# Antibody Fv design against an inhibitor I9 domain-containing protein

Target, an inhibitor I9 domain-containing protein from saccharomyceta: MTSSVYIVRFKEDATPADVYKIKKDLVDSGAEITHEYTLIKAVAVKLPDAEISTLETHPSVAQVEKDQEVKAY

Starting Fv, with VH and VL each numbered sequentially: VH: QVQLVQSGAEVKKPGSSVKVSCKTSGGSVAFHSTNWVRQAPGQGPEWMGRVGWLADTPNYAQKFQGRITITADKSTSTAYMELSSLTSEDTAIYYCARKNTETLDNALAYWGQGTLVTVSS VL: QSVLTQPPSASGTPGQRVTISCSGSSSNIGAYGVNWYQHLPGTAPKLLMSSNNNRPSGVPARFSGSKSGTSASLAISGLRSEDEADYYCASYDSSIYNDVFGGGTKLTVL

Folding the sequences together gives this model.
Amino acid sequence: MTSSVYIVRFKEDATPADVYKIKKDLVDSGAEITHEYTLIKAVAVKLPDAEISTLETHPSVAQVEKDQEVKAY
Amino acid sequence: QVQLVQSGAEVKKPGSSVKVSCKTSGGSVAFHSTNWVRQAPGQGPEWMGRVGWLADTPNYAQKFQGRITITADKSTSTAYMELSSLTSEDTAIYYCARKNTETLDNALAYWGQGTLVTVSS
Amino acid sequence: QSVLTQPPSASGTPGQRVTISCSGSSSNIGAYGVNWYQHLPGTAPKLLMSSNNNRPSGVPARFSGSKSGTSASLAISGLRSEDEADYYCASYDSSIYNDVFGGGTKLTVL
């Protein structure tokens, strides 16, 4: 089972309760939150690559992107 | 309506293994875990472990580490709990249970019917 | 032995108020609160109370709960014969990373 870190961005209209619930749902389902972004509504999560399409079905999730290494130019 | 349906009762000899199934119907299996709780005669319930449906990462009570395996099969919406090296102390009713994903609390709102496992020579 | 402590039995007569106590620690009830389950032999356990005092839909209003520090209480007012059952408190315990239960209280309606 191959896992990666993904950036999960929440919907702009997500309430504080919605944000708490999606974070709880992620943890309850076995995903690991590795970072919480304070300036945007997003978390970094580690989960199996095969499960991304399932995560995208969550009603509070707007976008899921794989966390890629940033190269300096 | 969420329902959890477990496999039937089993009679086992000491030293053997048992594998109990728990099929979820109704509601989504995503974003939660299936928990396993047992209750021996004359004892309170005992949490054994859980498996998450998104990451398939089990957590086990330390008492059962080394002889318990909890897995999830998404294609059949079925979780399994396997307990090895059985002794008479493992005679109990085994339950699967899960949270209500429509609320913020952590309580186990949905329970299977229970599976009696009897360990005797 | 159970991590949470309950009296092994309780009793009352119809119409009375009865309470069932549950004693824990700072690593369980103190930090995470308590849930309560009603269990009738031969059936699955039923969630009776969550988050100390939240009553799920379908549970009669005569059931109530409270928490004080590391202890919790379930109260049943207007006791009825159908309330005769086993009652379990439960929580999460961060020191052992487990969900934990009480040993149960057998309630008898006289």
């Amino acid at each position: 089972m191959t896992s990666s870190v993904y950036i999960v961005r929440f919907k702009e209209d997500a309430t504080p309760a919605d944000v708490y619930k999606i974070k709880k749902d992620l943890v309850d389902s076995g995903a690991e939150i590795t970072h919480e972004y304070t300036l945007i509504k997003a978390v970094a999560v580690k989960l199996p690559d095969a499960e991304i399409s399932t995560l995208e079905t969550h009603p509070s999730v707007a976008q899921v992107e794989k966390d890629q290494e940033v190269k300096a130019y | 309506q969420v329902q959890l349906v477990q496999s039937g009762a089993e009679v086992k000899k000491p030293g053997s293994s048992v594998k109990v199934s728990c099929k979820t119907s109704g509601g989504s299996v995503a974003f939660h875990s299936t928990n396993w709780v047992r209750q021996a005669p004359g004892q309170g319930p005992e949490w054994m472990g859980r498996v998450g449906w998104l990451a398939d990462t089990p957590n086990y009570a330390q008492k059962f580490q080394g002889r318990i395996t909890i897995t999830a099969d998404k294609s059949t919406s079925t979780a399994y709990m396997e307990l090895s090296s059985l002794t008479s102390e493992d005679t109990a009713i085994y339950y699967c249970a899960r949270k209500n994903t429509e609320t913020l609390d952590n309580a186990l709102a949905y329970w299977g019917q229970g599976t009696l496992v009897t360990v005797s020579s | 032995q159970s991590v949470l402590t309950q009296p092994p039995s309780a009793s009352g007569t119809p119409g009375q108020r009865v309470t069932i106590s549950c004693s824990g620690s700072s690593s369980n009830i103190g930090a995470y609160g308590v849930n309560w389950y009603q269990h009738l032999p031969g059936t699955a356990p039923k969630l009776l109370m969550s988050s100390n005092n939240n009553r799920p839909s379908g549970v009669p209003a005569r059931f109530s709960g409270s928490k004080s520090g590391t202890s919790a209480s379930l109260a049943i007012s207007g006791l009825r014969s159908e309330d005769e059952a086993d009652y379990y408190c439960a929580s999460y315990d961060s020191s052992i990373y487990n969900d934990v239960f009480g040993g149960g209280t057998k309630l008898t309606v006289l």

All structures and outcomes were computed predictions, and none was confirmed by experiment.

## VH Gly52 to Thr and Leu54 to Asp

Replacing VH Gly52 with Thr and Leu54 with Asp lowered predicted affinity. In CDR-H2, Gly52 had grazed target Asp28 through Gly30, while Leu54 lay against target Ser29, Leu47, Glu51 and Thr54. The mutant could not be placed reliably, but a carboxylate plausibly suited neither the target's nonpolar Leu47 nor its acidic Glu51.

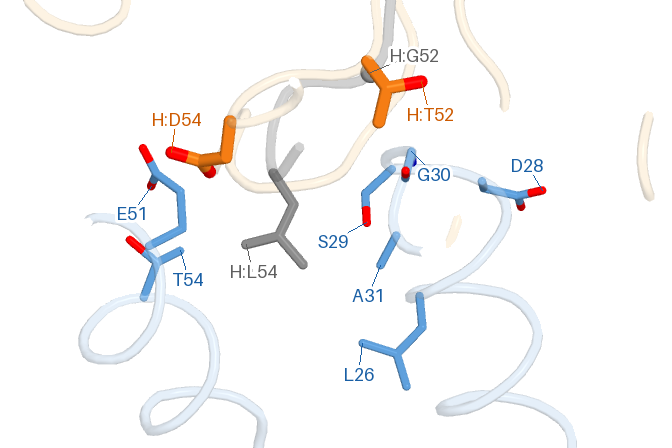
VH Gly52 to Thr and Leu54 to Asp overlaid on the earlier pose, with old side chains gray, new ones orange, and target residues including Ser29 and Glu51 blue. Only one of the repeated predictions is pictured each time, with dashes for its possible hydrogen bonds; the text counts only contacts that most of the models share.

## VH Ala55 to Phe and Leu104 to Ile

When VH Ala55 to Phe and Leu104 to Ile entered the working design, still the starting Fv, predicted binding weakened. VH Ala55 had shared a backbone hydrogen bond with target Ser29 and touched Gly30; VH Leu104 had rested on target Tyr20 and Lys21. No dependable pose emerged, though the ring may have crowded the target loop.

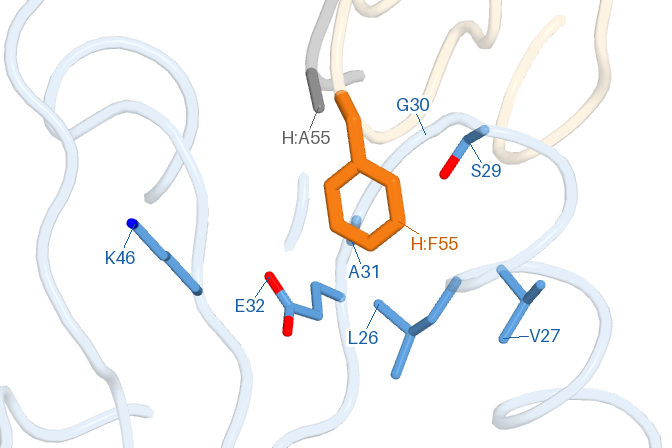
VH Ala55 to Phe overlaid on the earlier pose, near target Gly30 and Ala31.

## VH Gly52 to Asp and Ala55 to Lys

Relative to the working design, VH Gly52 to Asp with Ala55 to Lys was expected to bind worse. The new contacts were uncertain. Both replacements put charge and bulk where small residues had approached target Ser29 and Gly30, possibly disturbing the backbone pairing.

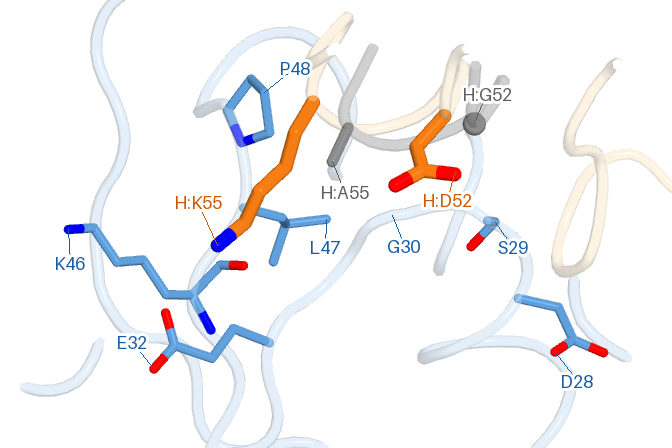
VH Gly52 to Asp and Ala55 to Lys on the earlier pose, near target Asp28 and Lys46.

## VH Leu54 to Phe and Asp105 to Gln

The VH Leu54 to Phe and Asp105 to Gln replacements compromised predicted affinity. They altered the side chain beside target Leu47 and a CDR-H3 residue that had made a backbone hydrogen bond to target Lys24. Without a trustworthy pose, the cause remained open.

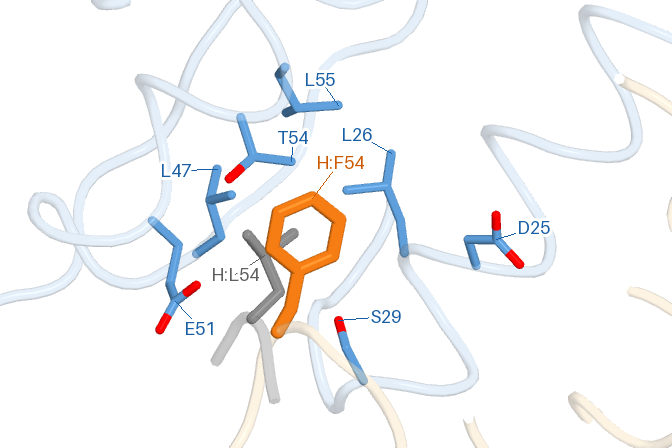
VH Leu54 to Phe among target Leu47, Glu51 and Thr54.

## VH Gly52 to Gln and Leu54 to Glu

With VH Gly52 to Gln and Leu54 to Glu introduced, modelled binding weakened. No clear binding mode was found. As with aspartate, an acid at VH position 54 may have repelled target Glu51, although losing the glycine could also have mattered.

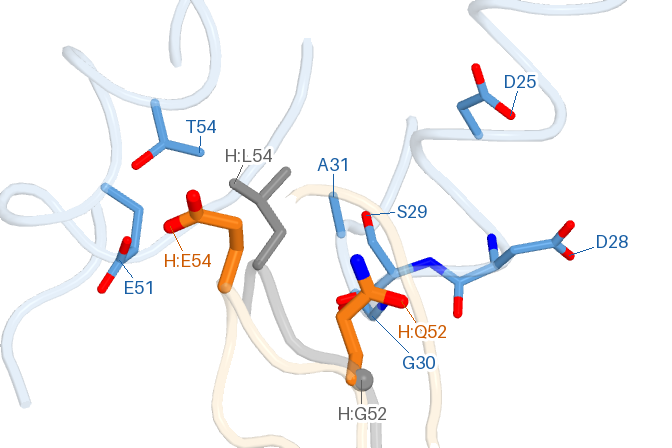
VH Gly52 to Gln and Leu54 to Glu on the earlier pose, near target Ser29 and Glu51.

## VH Ser33 to Tyr and Ala55 to Leu

Against the working design, VH Ser33 to Tyr with Ala55 to Leu was predicted to bind worse. The original residues had lain near target Asp28 and Gly30, respectively. Larger ones perhaps lacked room, but the mutant's placement was too uncertain to tell.

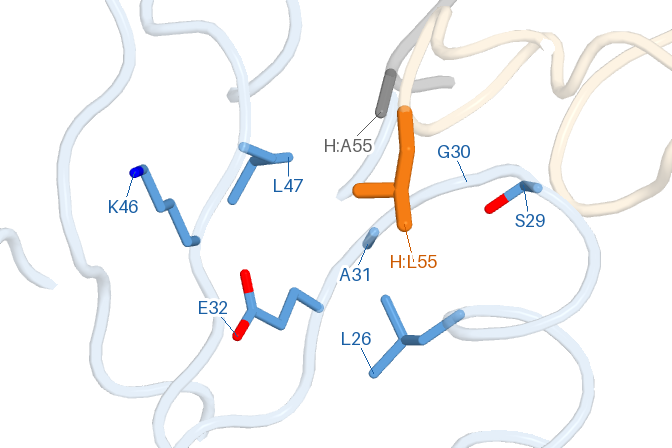
VH Ala55 to Leu on the earlier pose, beside target Gly30 and Leu47.

## VH Asn59 to Ile and Lys99 to Arg

The VH Asn59 to Ile and Lys99 to Arg replacements boosted predicted affinity, and both were carried forward. In CDR-H3, Lys99 had formed a salt bridge with target Asp28. Arginine bridged both Asp25 and Asp28 on the target helix and lay against its Lys24 despite their like charges. VH Ser33 also gained hydrogen bonds to target Asp28, while VH Asp56 left target Met1.

The broad guanidinium group plausibly suited two acids a helical turn apart. VH position 59 made no consistent contact in either form, but its contribution was not separated.

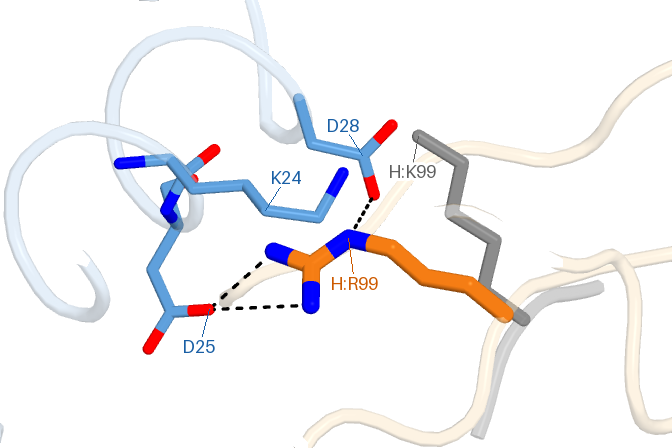
VH Lys99 to Arg with target Lys24, Asp25 and Asp28.

## VH Ser33 to Asp and Arg99 to Pro

When VH Ser33 to Asp and Arg99 to Pro entered the new working design, predicted binding fell sharply. Both original residues had held target Asp28. No reliable pose remained, but proline could not keep the salt bridges, and aspartate probably faced a like charge.

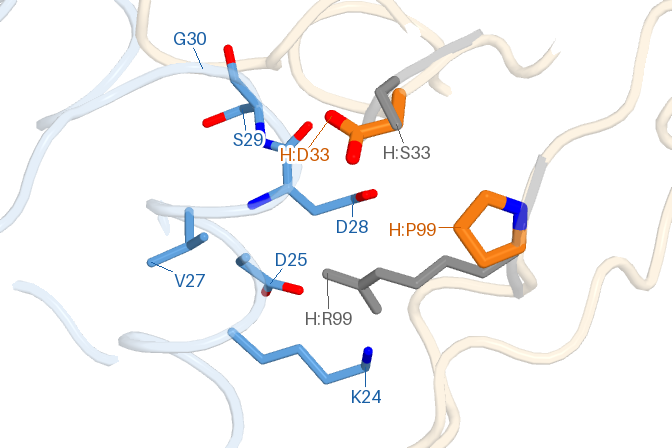
VH Ser33 to Asp and Arg99 to Pro on the earlier pose, near target Asp25 and Asp28.

## VH Phe31 to Leu and Leu54 to Tyr

Compared with the working design, VH Phe31 to Leu with Leu54 to Tyr was expected to bind worse. The pose shifted. VH position 31 traded target Thr54 and His58 for Ile22 and Leu26, while the tyrosine left target Thr54 and reached Gly30, Ala31 and Pro48. VH Arg50 gained a salt bridge to target Asp28, but VH Ser33 lost hydrogen bonds there. The new contacts apparently did not repay those lost.

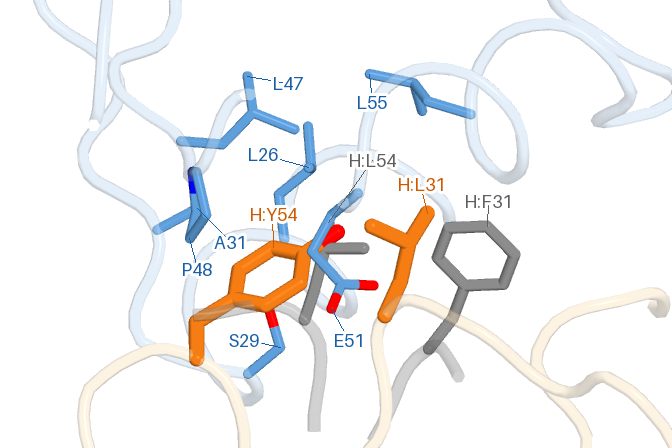
VH Phe31 to Leu and Leu54 to Tyr among target Leu26, Pro48 and Leu55.

## VH His32 to Phe and Ala55 to Leu

The VH His32 to Phe and Ala55 to Leu replacements severely reduced predicted affinity. The histidine had only brushed target Asp28 and Ser29, and the alanine had sat against target Gly30 and Pro48. Leucine again accompanied an unresolved pose, suggesting crowding without establishing it.

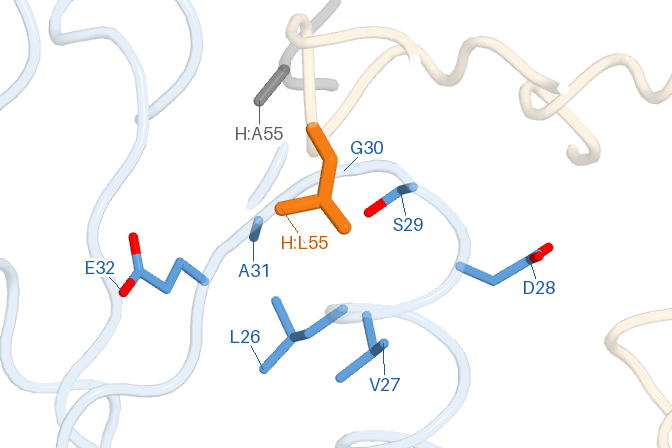
VH Ala55 to Leu on the earlier pose, near target Ser29 and Gly30.

## VH His32 to Thr and VL Ile96 to Phe

Introducing VH His32 to Thr and VL Ile96 to Phe improved predicted binding, and both joined the working design. Threonine still only skimmed target Asp28 and Ser29, and VL position 96, in CDR-L3, had no stable contact before or after. VH Asn106 gained a hydrogen bond to target Lys24, while VH Ser33 lost packing and a hydrogen bond with target Asp28. These contacts did not clearly explain the gain.

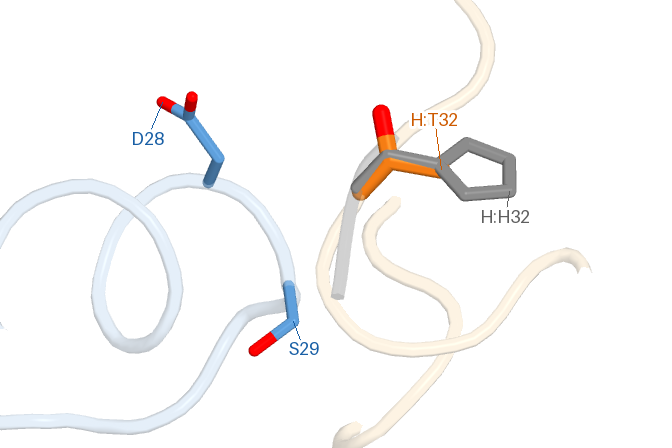
VH His32 to Thr beside target Asp28 and Ser29.

## VH Gly52 to Ser and Asp105 to Glu

Relative to that working design, VH Gly52 to Ser with Asp105 to Glu was predicted to bind far worse. The glycine had lightly touched target Asp28 through Gly30, and the aspartate target Lys24, yet the mutant had no convincing pose. CDR-H2 may have needed glycine's backbone freedom.

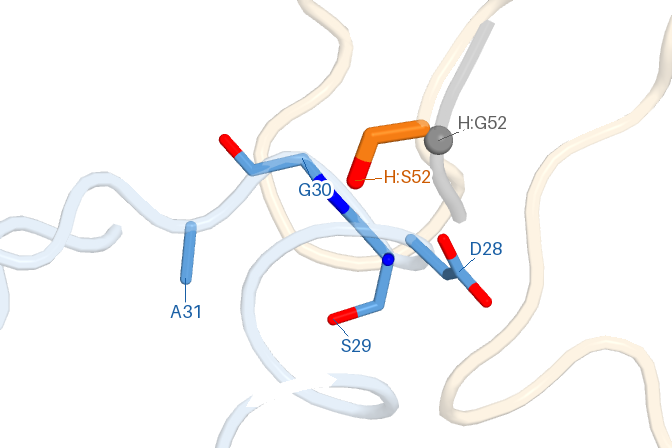
VH Gly52 to Ser on the earlier pose, beside target Asp28 through Ala31.

## VH Ser33 to Thr and Gly52 to Trp

The VH Ser33 to Thr and Gly52 to Trp replacements greatly compromised modelled affinity. The serine had hydrogen-bonded to the backbone of target Asp28, which the glycine also approached. New contacts could not be assigned, but an indole probably needed more space than was available.

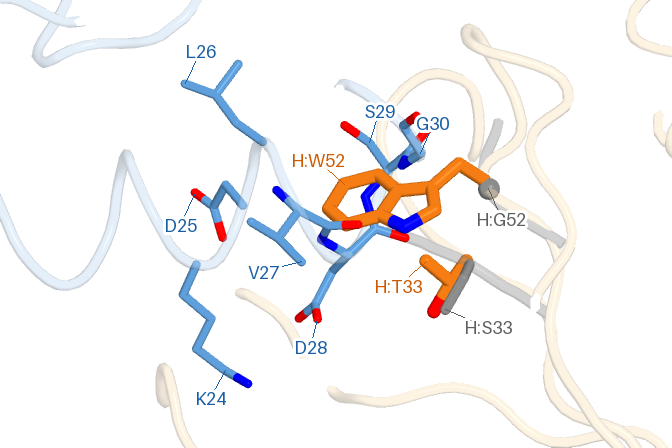
VH Ser33 to Thr and Gly52 to Trp on the earlier pose, near target Asp28 and Ser29.

## VH Ser33 to Arg and Arg99 to Glu

When VH Ser33 to Arg and Arg99 to Glu were introduced, predicted binding dropped steeply. Glutamate reversed the charge that had paired with target Asp25 and Asp28, probably causing repulsion. The pose was uncertain, and arginine in place of the hydrogen-bonding serine offered no evident rescue.

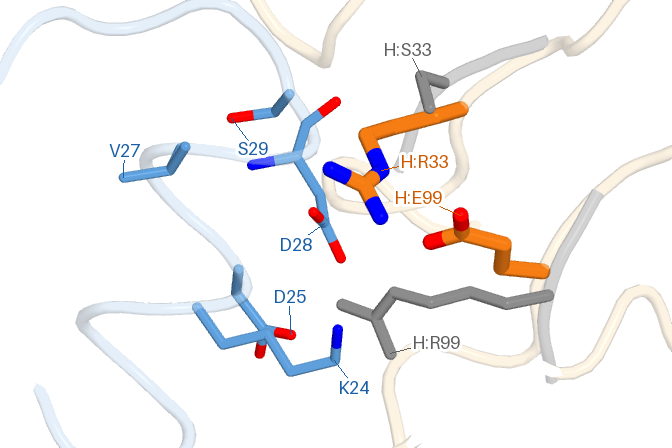
VH Ser33 to Arg and Arg99 to Glu on the earlier pose, near target Asp25 and Asp28.

## VH Gly52 to Arg and Asp105 to Glu

Against the working design, VH Gly52 to Arg with Asp105 to Glu was expected to bind much worse. Arginine pressed on target Ser29 and Gly30, and glutamate made no lasting contact. VH Thr32 and Ser33 gained hydrogen bonds to target Asp28, but VH Trp53 lost its backbone bond to target Ser29, and VH Ala55 and Lys74 lost packing against target Pro48 and Glu51, respectively. The arginine may have wedged CDR-H2 away.

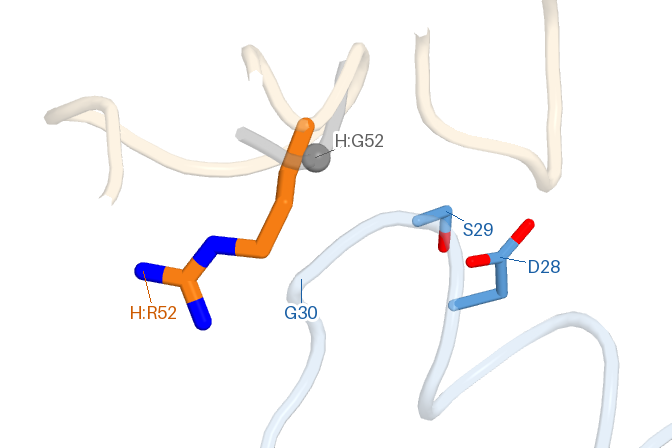
VH Gly52 to Arg beside target Asp28, Ser29 and Gly30.

## VH Leu54 to Arg and Arg99 to Ser

The VH Leu54 to Arg and Arg99 to Ser replacements cut predicted affinity heavily. No credible pose resulted. Serine could not form salt bridges with target Asp25 and Asp28, and arginine probably fitted poorly where leucine had met target Leu47.

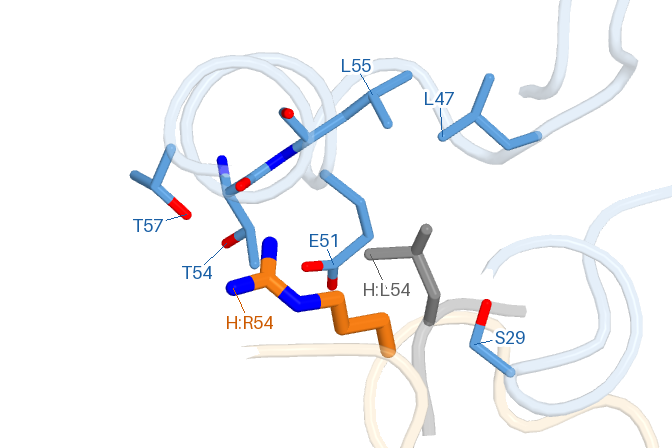
VH Leu54 to Arg on the earlier pose, near target Leu47 and Glu51.

## VH Ala55 to Val and Asp56 to Ile

With VH Ala55 to Val and Asp56 to Ile introduced, predicted binding improved, and both were kept. Valine preserved alanine's contacts with target Ser29, Gly30 and Pro48 and added Ala31 and Leu47. VH Thr32 and Ser33 gained hydrogen bonds to target Asp28.

A compact branched side chain plausibly filled space too tight for Leu, Phe or Lys. VH position 56 had no persistent contact before or after, though removing its charge might also have helped.

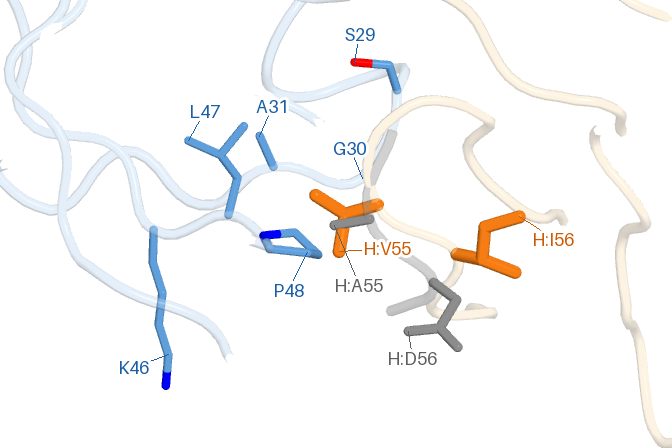
VH Ala55 to Val and Asp56 to Ile with target Ala31, Leu47 and Pro48.

## The final design and what the target favored

The last mutant was the best overall, predicted to bind far better than the start, with moderate confidence in its interface. It carried VH Thr32, Val55, Ile56, Ile59 and Arg99, plus VL Phe96.

Final Fv: VH: QVQLVQSGAEVKKPGSSVKVSCKTSGGSVAFTSTNWVRQAPGQGPEWMGRVGWLVITPIYAQKFQGRITITADKSTSTAYMELSSLTSEDTAIYYCARRNTETLDNALAYWGQGTLVTVSS VL: QSVLTQPPSASGTPGQRVTISCSGSSSNIGAYGVNWYQHLPGTAPKLLMSSNNNRPSGVPARFSGSKSGTSASLAISGLRSEDEADYYCASYDSSFYNDVFGGGTKLTVL

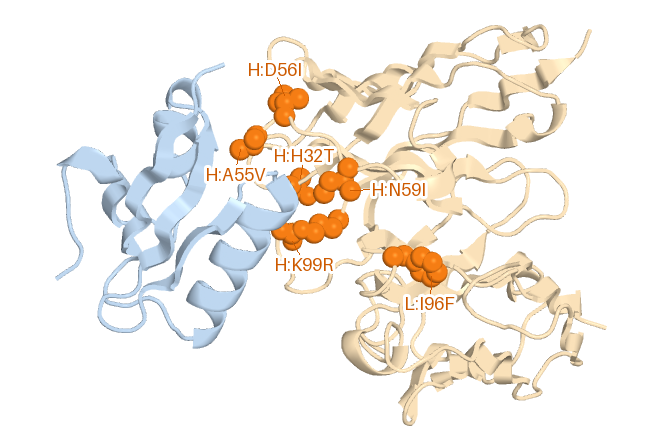
The final complex, with the target pale blue, the Fv pale orange and side chains changed from the start as orange spheres.

The predictions favored a VH-led grip on target Asp25, Asp28 and Ser29. VH Arg99 paired with both acids, and the small hydroxyl residues VH Thr32 and Ser33 hydrogen-bonded to target Asp28. The backbone of VH Trp53 through Val55 bonded to target Ser29, with aliphatic leucine and valine preferred at VH positions 54 and 55. Around this core, aromatic VH Phe31 covered target Leu55 and His58, VH Leu104 met target Tyr20, and VH Lys74 paired with target Glu51.

The predictions disfavored mutants that replaced VH Gly52, Ser33 or Arg99, put charged or aromatic residues at VH position 54, or went larger than valine at VH position 55. Because every replacement came in a pair, each single-position preference remained an inference.